# A minibinder on the helical face of an HPt domain

The binder covers a mostly helical surface of a Pseudomonas HPt domain-containing protein, where hydrophobic side chains lie among polar and charged ones.

Target sequence: MDAHVDKAVIAGLKDFMGDQYPVLLDAYLVDSDQRIALAEQAIAEHDMAALSLAIHSFKGSCGNIGALELARLCLELELAVDQQSQPMIDAVFTQIKTELAAVKSIFLLEIQASST

Starting binder, 93 residues: SPINMTTPEILERVEQIIAHIRSLPPDGRLQMARAYLNRIAQLGRAGRLDARAAAFFRRHSGVLVEDEPDLHERVEELAEAVEAKAEEDAAND

Predicted starting complex, target first:
Amino acid sequence: MDAHVDKAVIAGLKDFMGDQYPVLLDAYLVDSDQRIALAEQAIAEHDMAALSLAIHSFKGSCGNIGALELARLCLELELAVDQQSQPMIDAVFTQIKTELAAVKSIFLLEIQASST
Amino acid sequence: SPINMTTPEILERVEQIIAHIRSLPPDGRLQMARAYLNRIAQLGRAGRLDARAAAFFRRHSGVLVEDEPDLHERVEELAEAVEAKAEEDAAND
């Protein structure tokens, strides 16, 4: 959890949200899939403005849910867009998808443990 | 479920949540906002939102769902009920 998700952020969210905590986590995962799909389309169409918008919003959500490595990678992708480096865009986006898979695994277990 | 936060900590968290949701594009707000709004309503009905938190929530809750007219109406009703509950609790103290 610490490598992918900030324990202090999640503990605070869990305490505040009560029975809505698993609902919030699921909403984040659904939103994550939508942001990744938009980013993939933007990369395929070479639409760097759309890519920047999709990743900027996702970075904010990652930071608030405690997915700090994802938030860092989102910042790196924004910088790669600013540098107009397609190889860096492709490399960082692949890392984002890999890191999201790890975060999803953690949150699915949290949802299962919290739901009855 | 019980919450281990004080009333000032709850206000601070409500402020942070609304600020975060306002920073999202409209198409990213809905799913996360629903969970937050449901929880804030629970806290309001349980008397855990003081008048400041309730007023802040009412003032800002509409922007959370501005692109969803049917949900916007429900949020306004909820925010009004939360604020009315907080005013009632203050009057009974």
């Amino acid at each position: 959890m610490d490598a992918h998700v900030d324990k202090a952020v999640i503990a605070g969210l869990k305490d505040f949200m009560g029975d809505q905590y698993p609902v919030l986590l699921d909403a984040y995962l659904v939103d994550s899939d939508q942001r990744i799909a938009l980013a993939e389309q933007a990369i395929a169409e070479h639409d760097m403005a759309a890519l920047s918008l999709a990743i900027h919003s996702f970075k904010g959500s990652c930071g608030n849910i405690g997915a700090l490595e994802l938030a860092r990678l989102c910042l790196e992708l924004e910088l790669a867009v600013d540098q107009q480096s397609q190889p860096m865009i492709d490399a960082v986006f692949t890392q984002i998808k890999t890191e999201l898979a790890a975060v999803k695994s953690i949150f699915l277990l949290e949802i299962q443990a919290s739901s009855t | 479920s019980p919450i281990n936060m004080t009333t000032p900590e709850i206000l601070e968290r409500v402020e942070q949540i609304i600020a975060h949701i306002r920073s999202l594009p409209p198409d990213g707000r809905l799913q996360m906002a629903r969970a937050y709004l449901n929880r804030i309503a629970q806290l309001g009905r349980a008397g855990r939102l003081d008048a400041r938190a309730a007023a802040f929530f009412r003032r800002h809750s509409g922007v959370l769902v501005e692109d969803e007219p049917d949900l916007h109406e429900r949020v306004e009703e909820l925010a009004e009920a939360v604020e009315a509950k907080a005013e009632e609790d203050a009057a009974n103290d």

All structures and effects on binding described here are computed predictions, not measurements.

Initially, binder I3, M5, R13, I17 and L43 gather around target F16. The binder's second helix lays M32, A35 and Y36 against target L24, while binder R39 hydrogen-bonds to the backbone of target F16 and M17. Each mutant is compared with the parent, the best design so far, and its swaps are carried forward only where stated.

## Q31A/N38Q

The Q31A/N38Q form is predicted to grip the target about as tightly as the parent. In helix 2, alanine gives up most of the contact with target A27, while Q38 still rests on target Q20. Neither original amide seems essential.

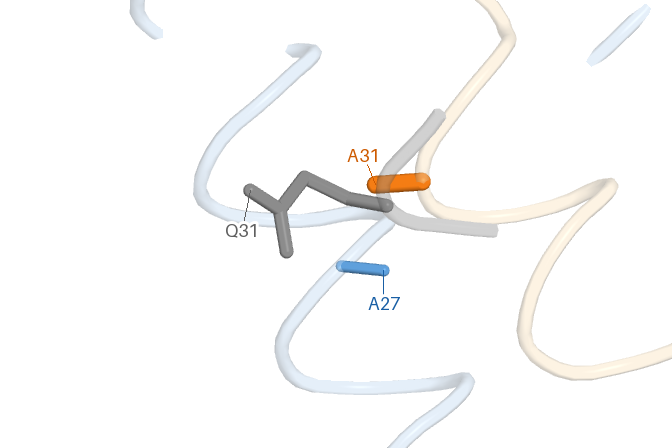
Q31A beside target A27, with the old side chain gray, the new one orange and target residues blue. Only one of the repeated predictions is pictured each time, with dashes for its possible hydrogen bonds; some don't hold up in repeat predictions, and the text doesn't count them.

## Y36I/N38H

In the Y36I/N38H mutant, the modelled hold is weaker. Histidine maintains contact with target Q20, but isoleucine loses tyrosine's packing on target L24 and only grazes M17, and the binder shifts. The shorter side chain probably cannot span this hydrophobic patch.

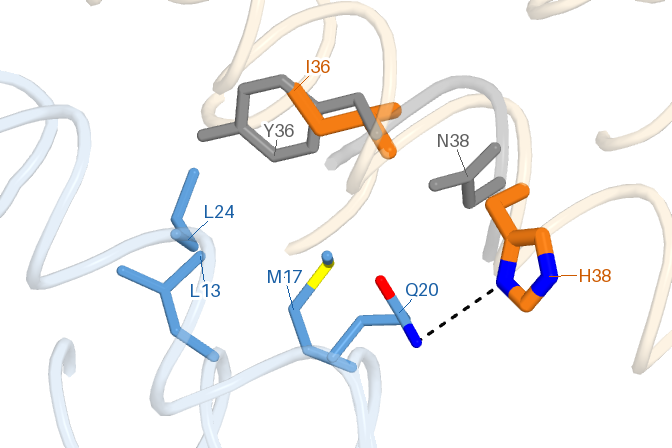
Y36I/N38H with target L13, M17, Q20 and L24.

## I17R/Y36W

According to the prediction, I17R/Y36W makes the binder far worse at holding the target. No reliable binding arrangement emerges. Arginine brings charge to a helix 1 position that lay against target F16, and tryptophan may crowd target M17 and L24; either could be responsible.

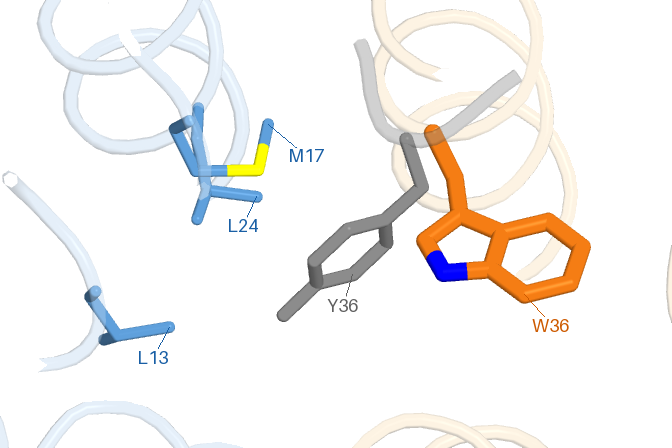
Y36W overlaid on the parent's pose, with target L13, M17 and L24.

## Y36A/R39Q

With Y36A/R39Q, the computed hold is far looser, and the binder's placement becomes uncertain. Alanine removes the ring that covered target M17 and L24, while glutamine probably lacks arginine's reach to the target backbone.

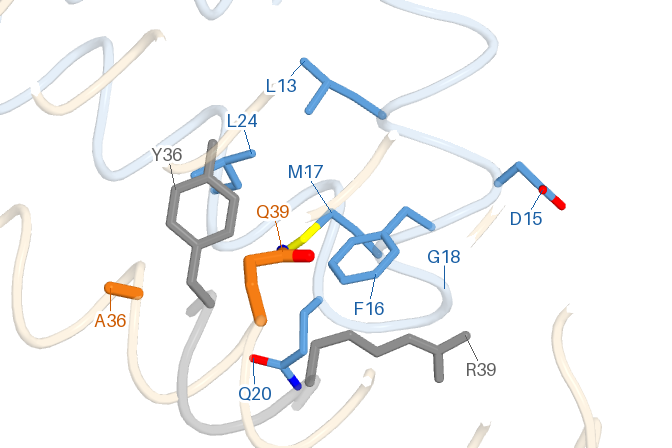
Y36A/R39Q on the parent's pose, with target residues including F16, M17 and L24.

## G28A/Q42H

Mutant G28A/Q42H shows a large loss in predicted affinity. In the parent's helix 2, G28 skims target D31 and R35, and Q42 hydrogen-bonds to target D19. An added methyl might crowd the first site, or histidine miss the bond, but the mutant complex is too uncertain to tell.

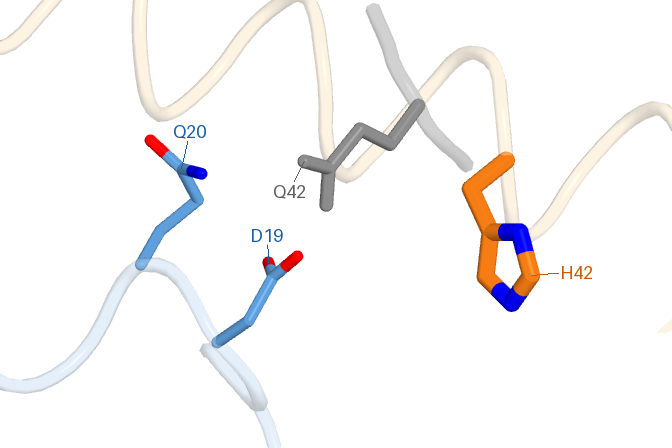
Q42H with target D19 and Q20.

## Y36L/I40V

Here Y36L/I40V is examined, and predicted binding is diminished. Leucine only brushes target M17, and valine, also in helix 2, loses a faint contact with target F16. The salt bridge from binder D27 to target R35 disappears too. Hydrophobicity alone seems a poor substitute for tyrosine's shape.

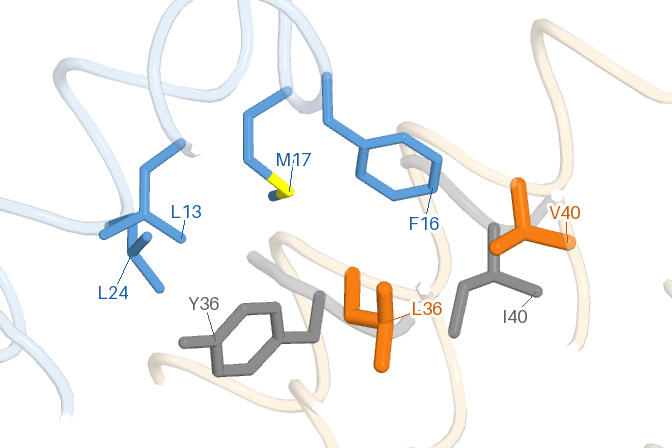
Y36L/I40V with target L13, F16, M17 and L24.

## I3N/Y36A

The I3N/Y36A form is expected to grip far less tightly, and it cannot be placed reliably. A polar amide replaces the loop isoleucine that touched target D15 and F16, and the tyrosine ring is again removed. Lost hydrophobic packing at either site is a plausible cause.

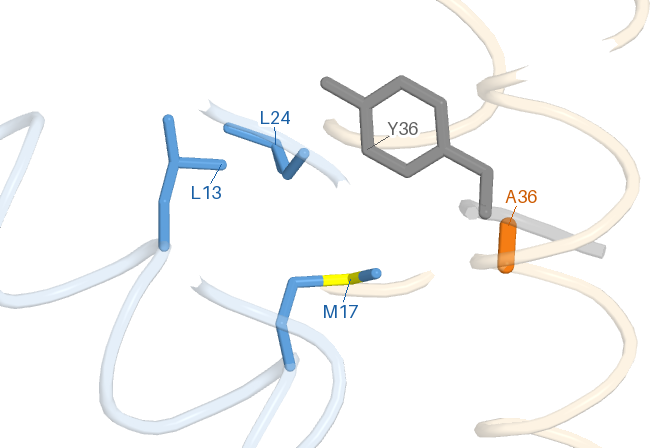
Y36A with target L13, M17 and L24.

## R48E/R74S

In the R48E/R74S mutant, the predicted hold is stronger, and this becomes the parent. Neither position, in a loop and helix 4 respectively, touches the target steadily before or after. Elsewhere, binder H20 moves its hydrogen bond from target N64 to S61, and binder R13 meets target G12. These contacts do not clearly explain the gain.

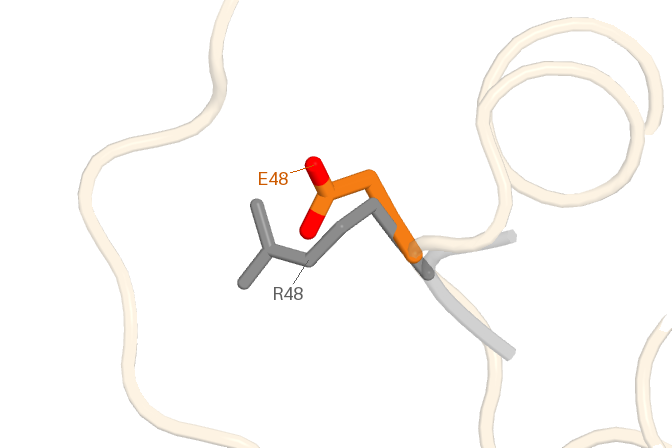
R48E, with no target residue near enough to draw.

## M5L/E68W

According to the prediction, M5L/E68W makes the binder worse at holding the target. Both positions are in loops: leucine keeps methionine's contact with target F16, and position 68 stays off the interface. Binder H20 switches its bond back to target N64 and binder M32 leaves target D31, but the cause is unclear.

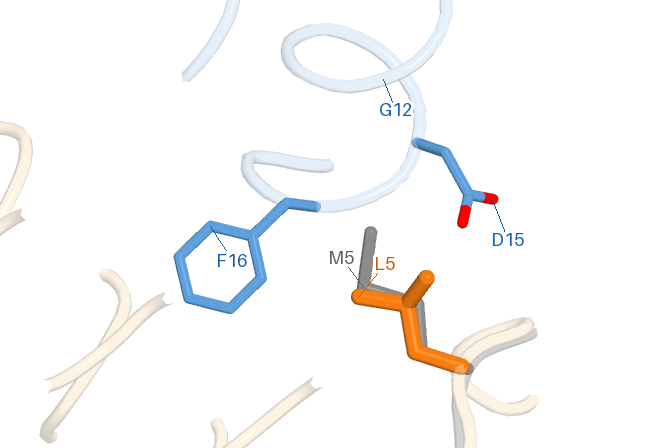
M5L with target G12, D15 and F16.

## R13Q/L43Y

The swaps R13Q/L43Y leave the computed hold far looser, with no dependable docking. In the parent, R13 of helix 1 lies against target G12 and F16, and L43 of helix 2 also meets F16. A shorter glutamine or bulkier tyrosine could upset the fit around that ring.

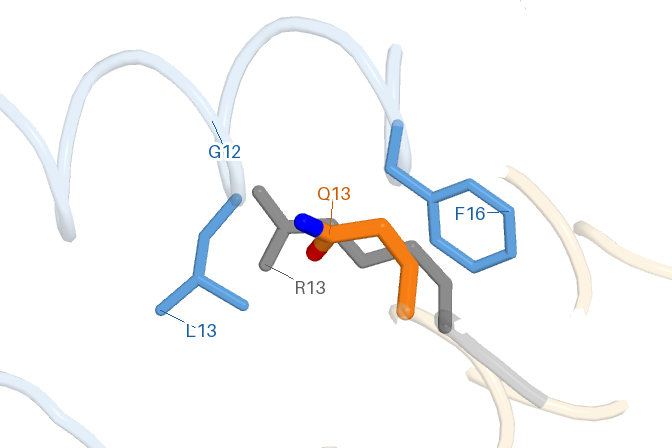
R13Q with target G12, L13 and F16.

## I3V/H20R

Mutant I3V/H20R shows a large gain in predicted affinity and becomes the parent. Binder I3 touched target F16, and H20, in helix 1, met target S61 and N64, yet neither replacement makes a lasting contact. Instead the binder shifts: its M5 and R13 leave target F16, and its G28 backbone hydrogen-bonds to target Q34. Helix 3 lies along the target in this arrangement. The gain may come from repositioning, and cannot be assigned to either swap alone.

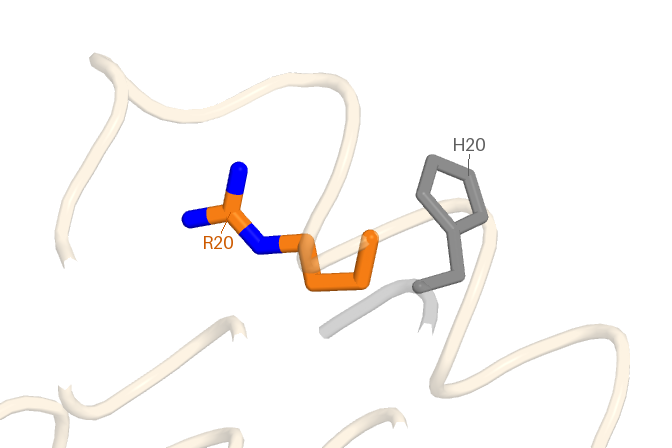
H20R, with the earlier binder overlaid on the mutant's pose and no target residue in drawing range.

## G28K/A35I

Under G28K/A35I, modelled binding is greatly diminished, and no clear pose is found. Both small helix 2 residues sit against the target in the parent, G28 at target Q34 and A35 on target L24. Larger side chains may prevent that close approach.

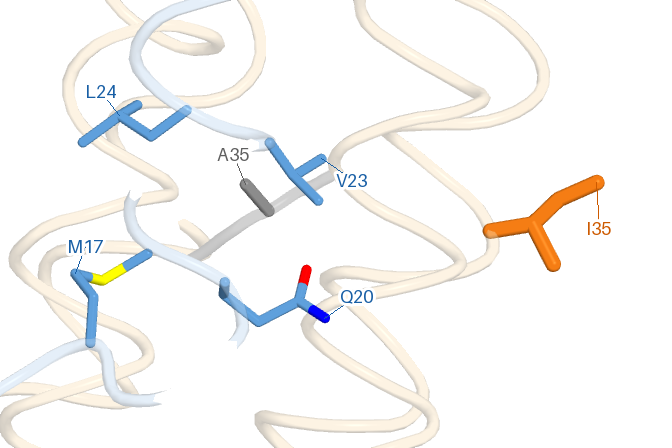
A35I on the parent's pose, with target M17, Q20, V23 and L24.

## D27H/A53I

The D27H/A53I form is predicted to grip less tightly. Histidine removes a loop charge close to the similarly charged target D31, but forfeits the salt bridge to target R35. In helix 3, isoleucine still contacts target F16, while binder L43 loses it. The missing bridge or the added bulk could each contribute.

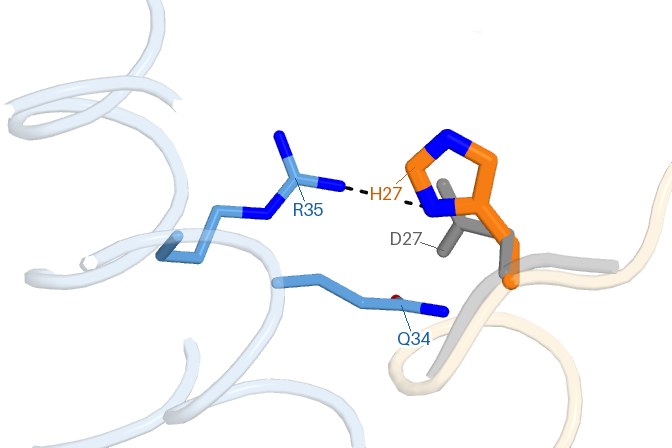
D27H with target Q34 and R35.

## R52E/F56Y

In the R52E/F56Y mutant, the modelled hold is far weaker. Helix 3 loses both R52's salt bridge to target D15 and F56's packing on target G12, L13 and F16, and the binder moves. Glutamate may be repelled by D15, and tyrosine's hydroxyl may suit the nonpolar patch poorly.

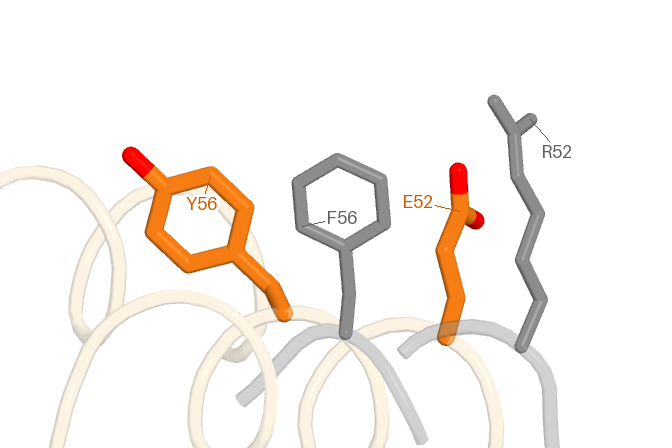
R52E/F56Y, with the parent overlaid on the mutant's pose and no target residue near enough to draw.

## R39D/F56W

According to the prediction, R39D/F56W makes the binder far worse at holding the target. Its position is left unresolved. Aspartate cannot donate arginine's hydrogen bonds to the backbone of target F16 and M17, and tryptophan may be too large for phenylalanine's site.

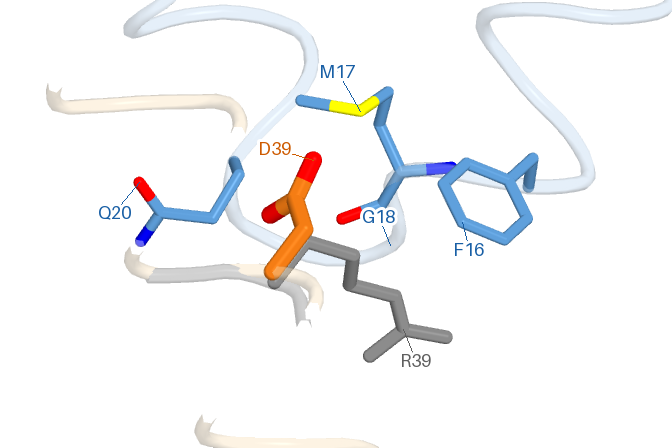
R39D on the parent's pose, with target F16, M17, G18 and Q20.

## H60P/E66D

With H60P/E66D, the computed hold is looser. Proline loses H60's hydrogen bonding with target N64 and may distort helix 3. New bonds, from binder loop residue D66 to target H56 and from binder R59 to the target N64 backbone, apparently do not compensate.

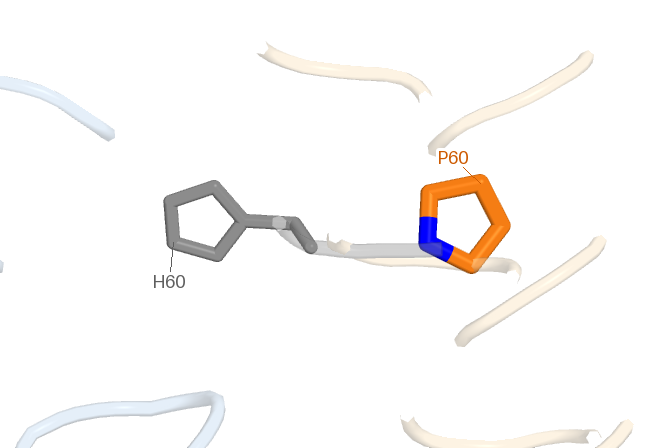
H60P, with the parent overlaid on the mutant's pose and no target residue in drawing range.

## N38E/R52E

Mutant N38E/R52E shows essentially no change in predicted affinity. Position 38 still rests on target Q20, while the salt bridge to target D15 is lost. That bridge thus seems dispensable, which points to F56Y as the likelier source of the loss in R52E/F56Y.

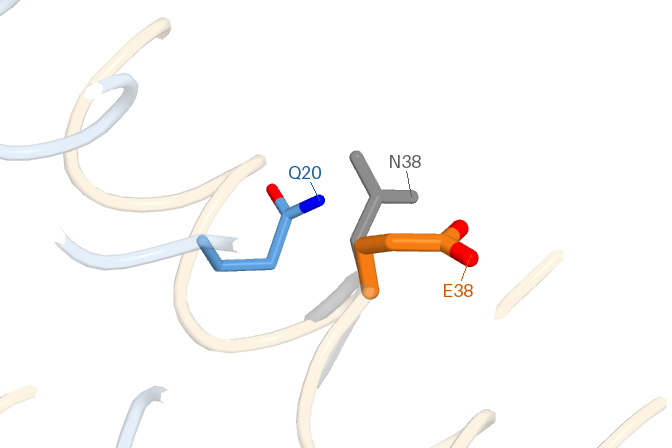
N38E with target Q20.

## D27P/F56D

Here D27P/F56D is examined, and predicted binding is greatly diminished. Proline gives up the bridge to target R35, and aspartate abandons the packing on target G12, L13 and F16, probably because a carboxylate is costly to bury. The binder shifts, and its Y36 loses a hydrogen bond to target N64.

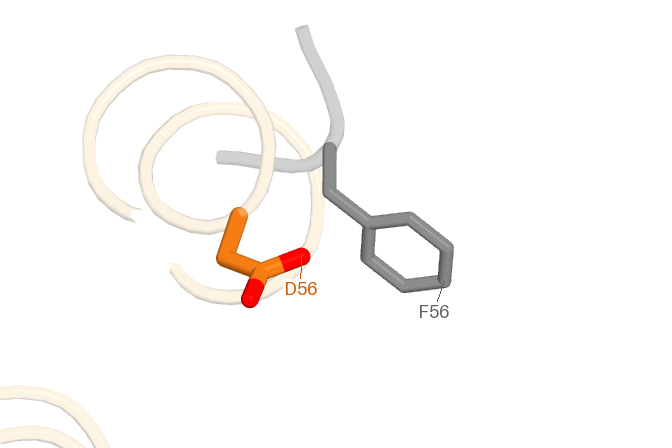
F56D, with the parent overlaid on the mutant's pose and no target residue near enough to draw.

## What this target wants from a binder

The best design carries I3V/H20R/R48E/R74S and is predicted to bind far better than the starting one.

Final sequence: SPVNMTTPEILERVEQIIARIRSLPPDGRLQMARAYLNRIAQLGRAGELDARAAAFFRRHSGVLVEDEPDLHESVEELAEAVEAKAEEDAAND

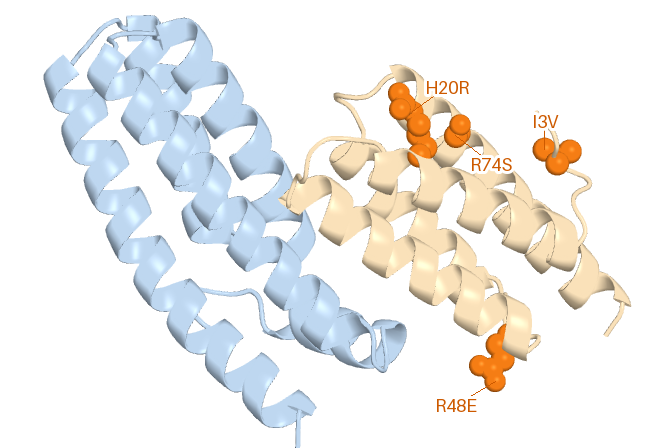
The final complex, with the target pale blue, the binder pale orange and side chains that differ from the start as orange spheres.

The predictions favor a close hydrophobic fit from binder helices 2 and 3. Binder Y36 spans target L13, M17 and L24 and hydrogen-bonds to N64, while binder F56 covers target G12, L13 and F16. Binder M32, L43 and A53 extend this nonpolar surface. Every mutant replacing either aromatic residue fares worse, even with another aromatic, although each also carries a second swap.

Around that core, they favor a long hydrogen-bond donor at binder position 39 for the backbone of target F16 and M17, aspartate at 27 for target R35, and histidine at 60 for target N64. Binder positions 28 and 35 appear best kept small, whereas 38 and 52 seem tolerant, as does 31 in the starting pose.

The changes to avoid, on this evidence, are resizing the aromatic residues, adding charge or bulk against the hydrophobic patch, and putting proline in helix 3. None of the retained swaps contacts the target steadily, so positions outside the interface also deserve testing, since they may influence how the binder sits.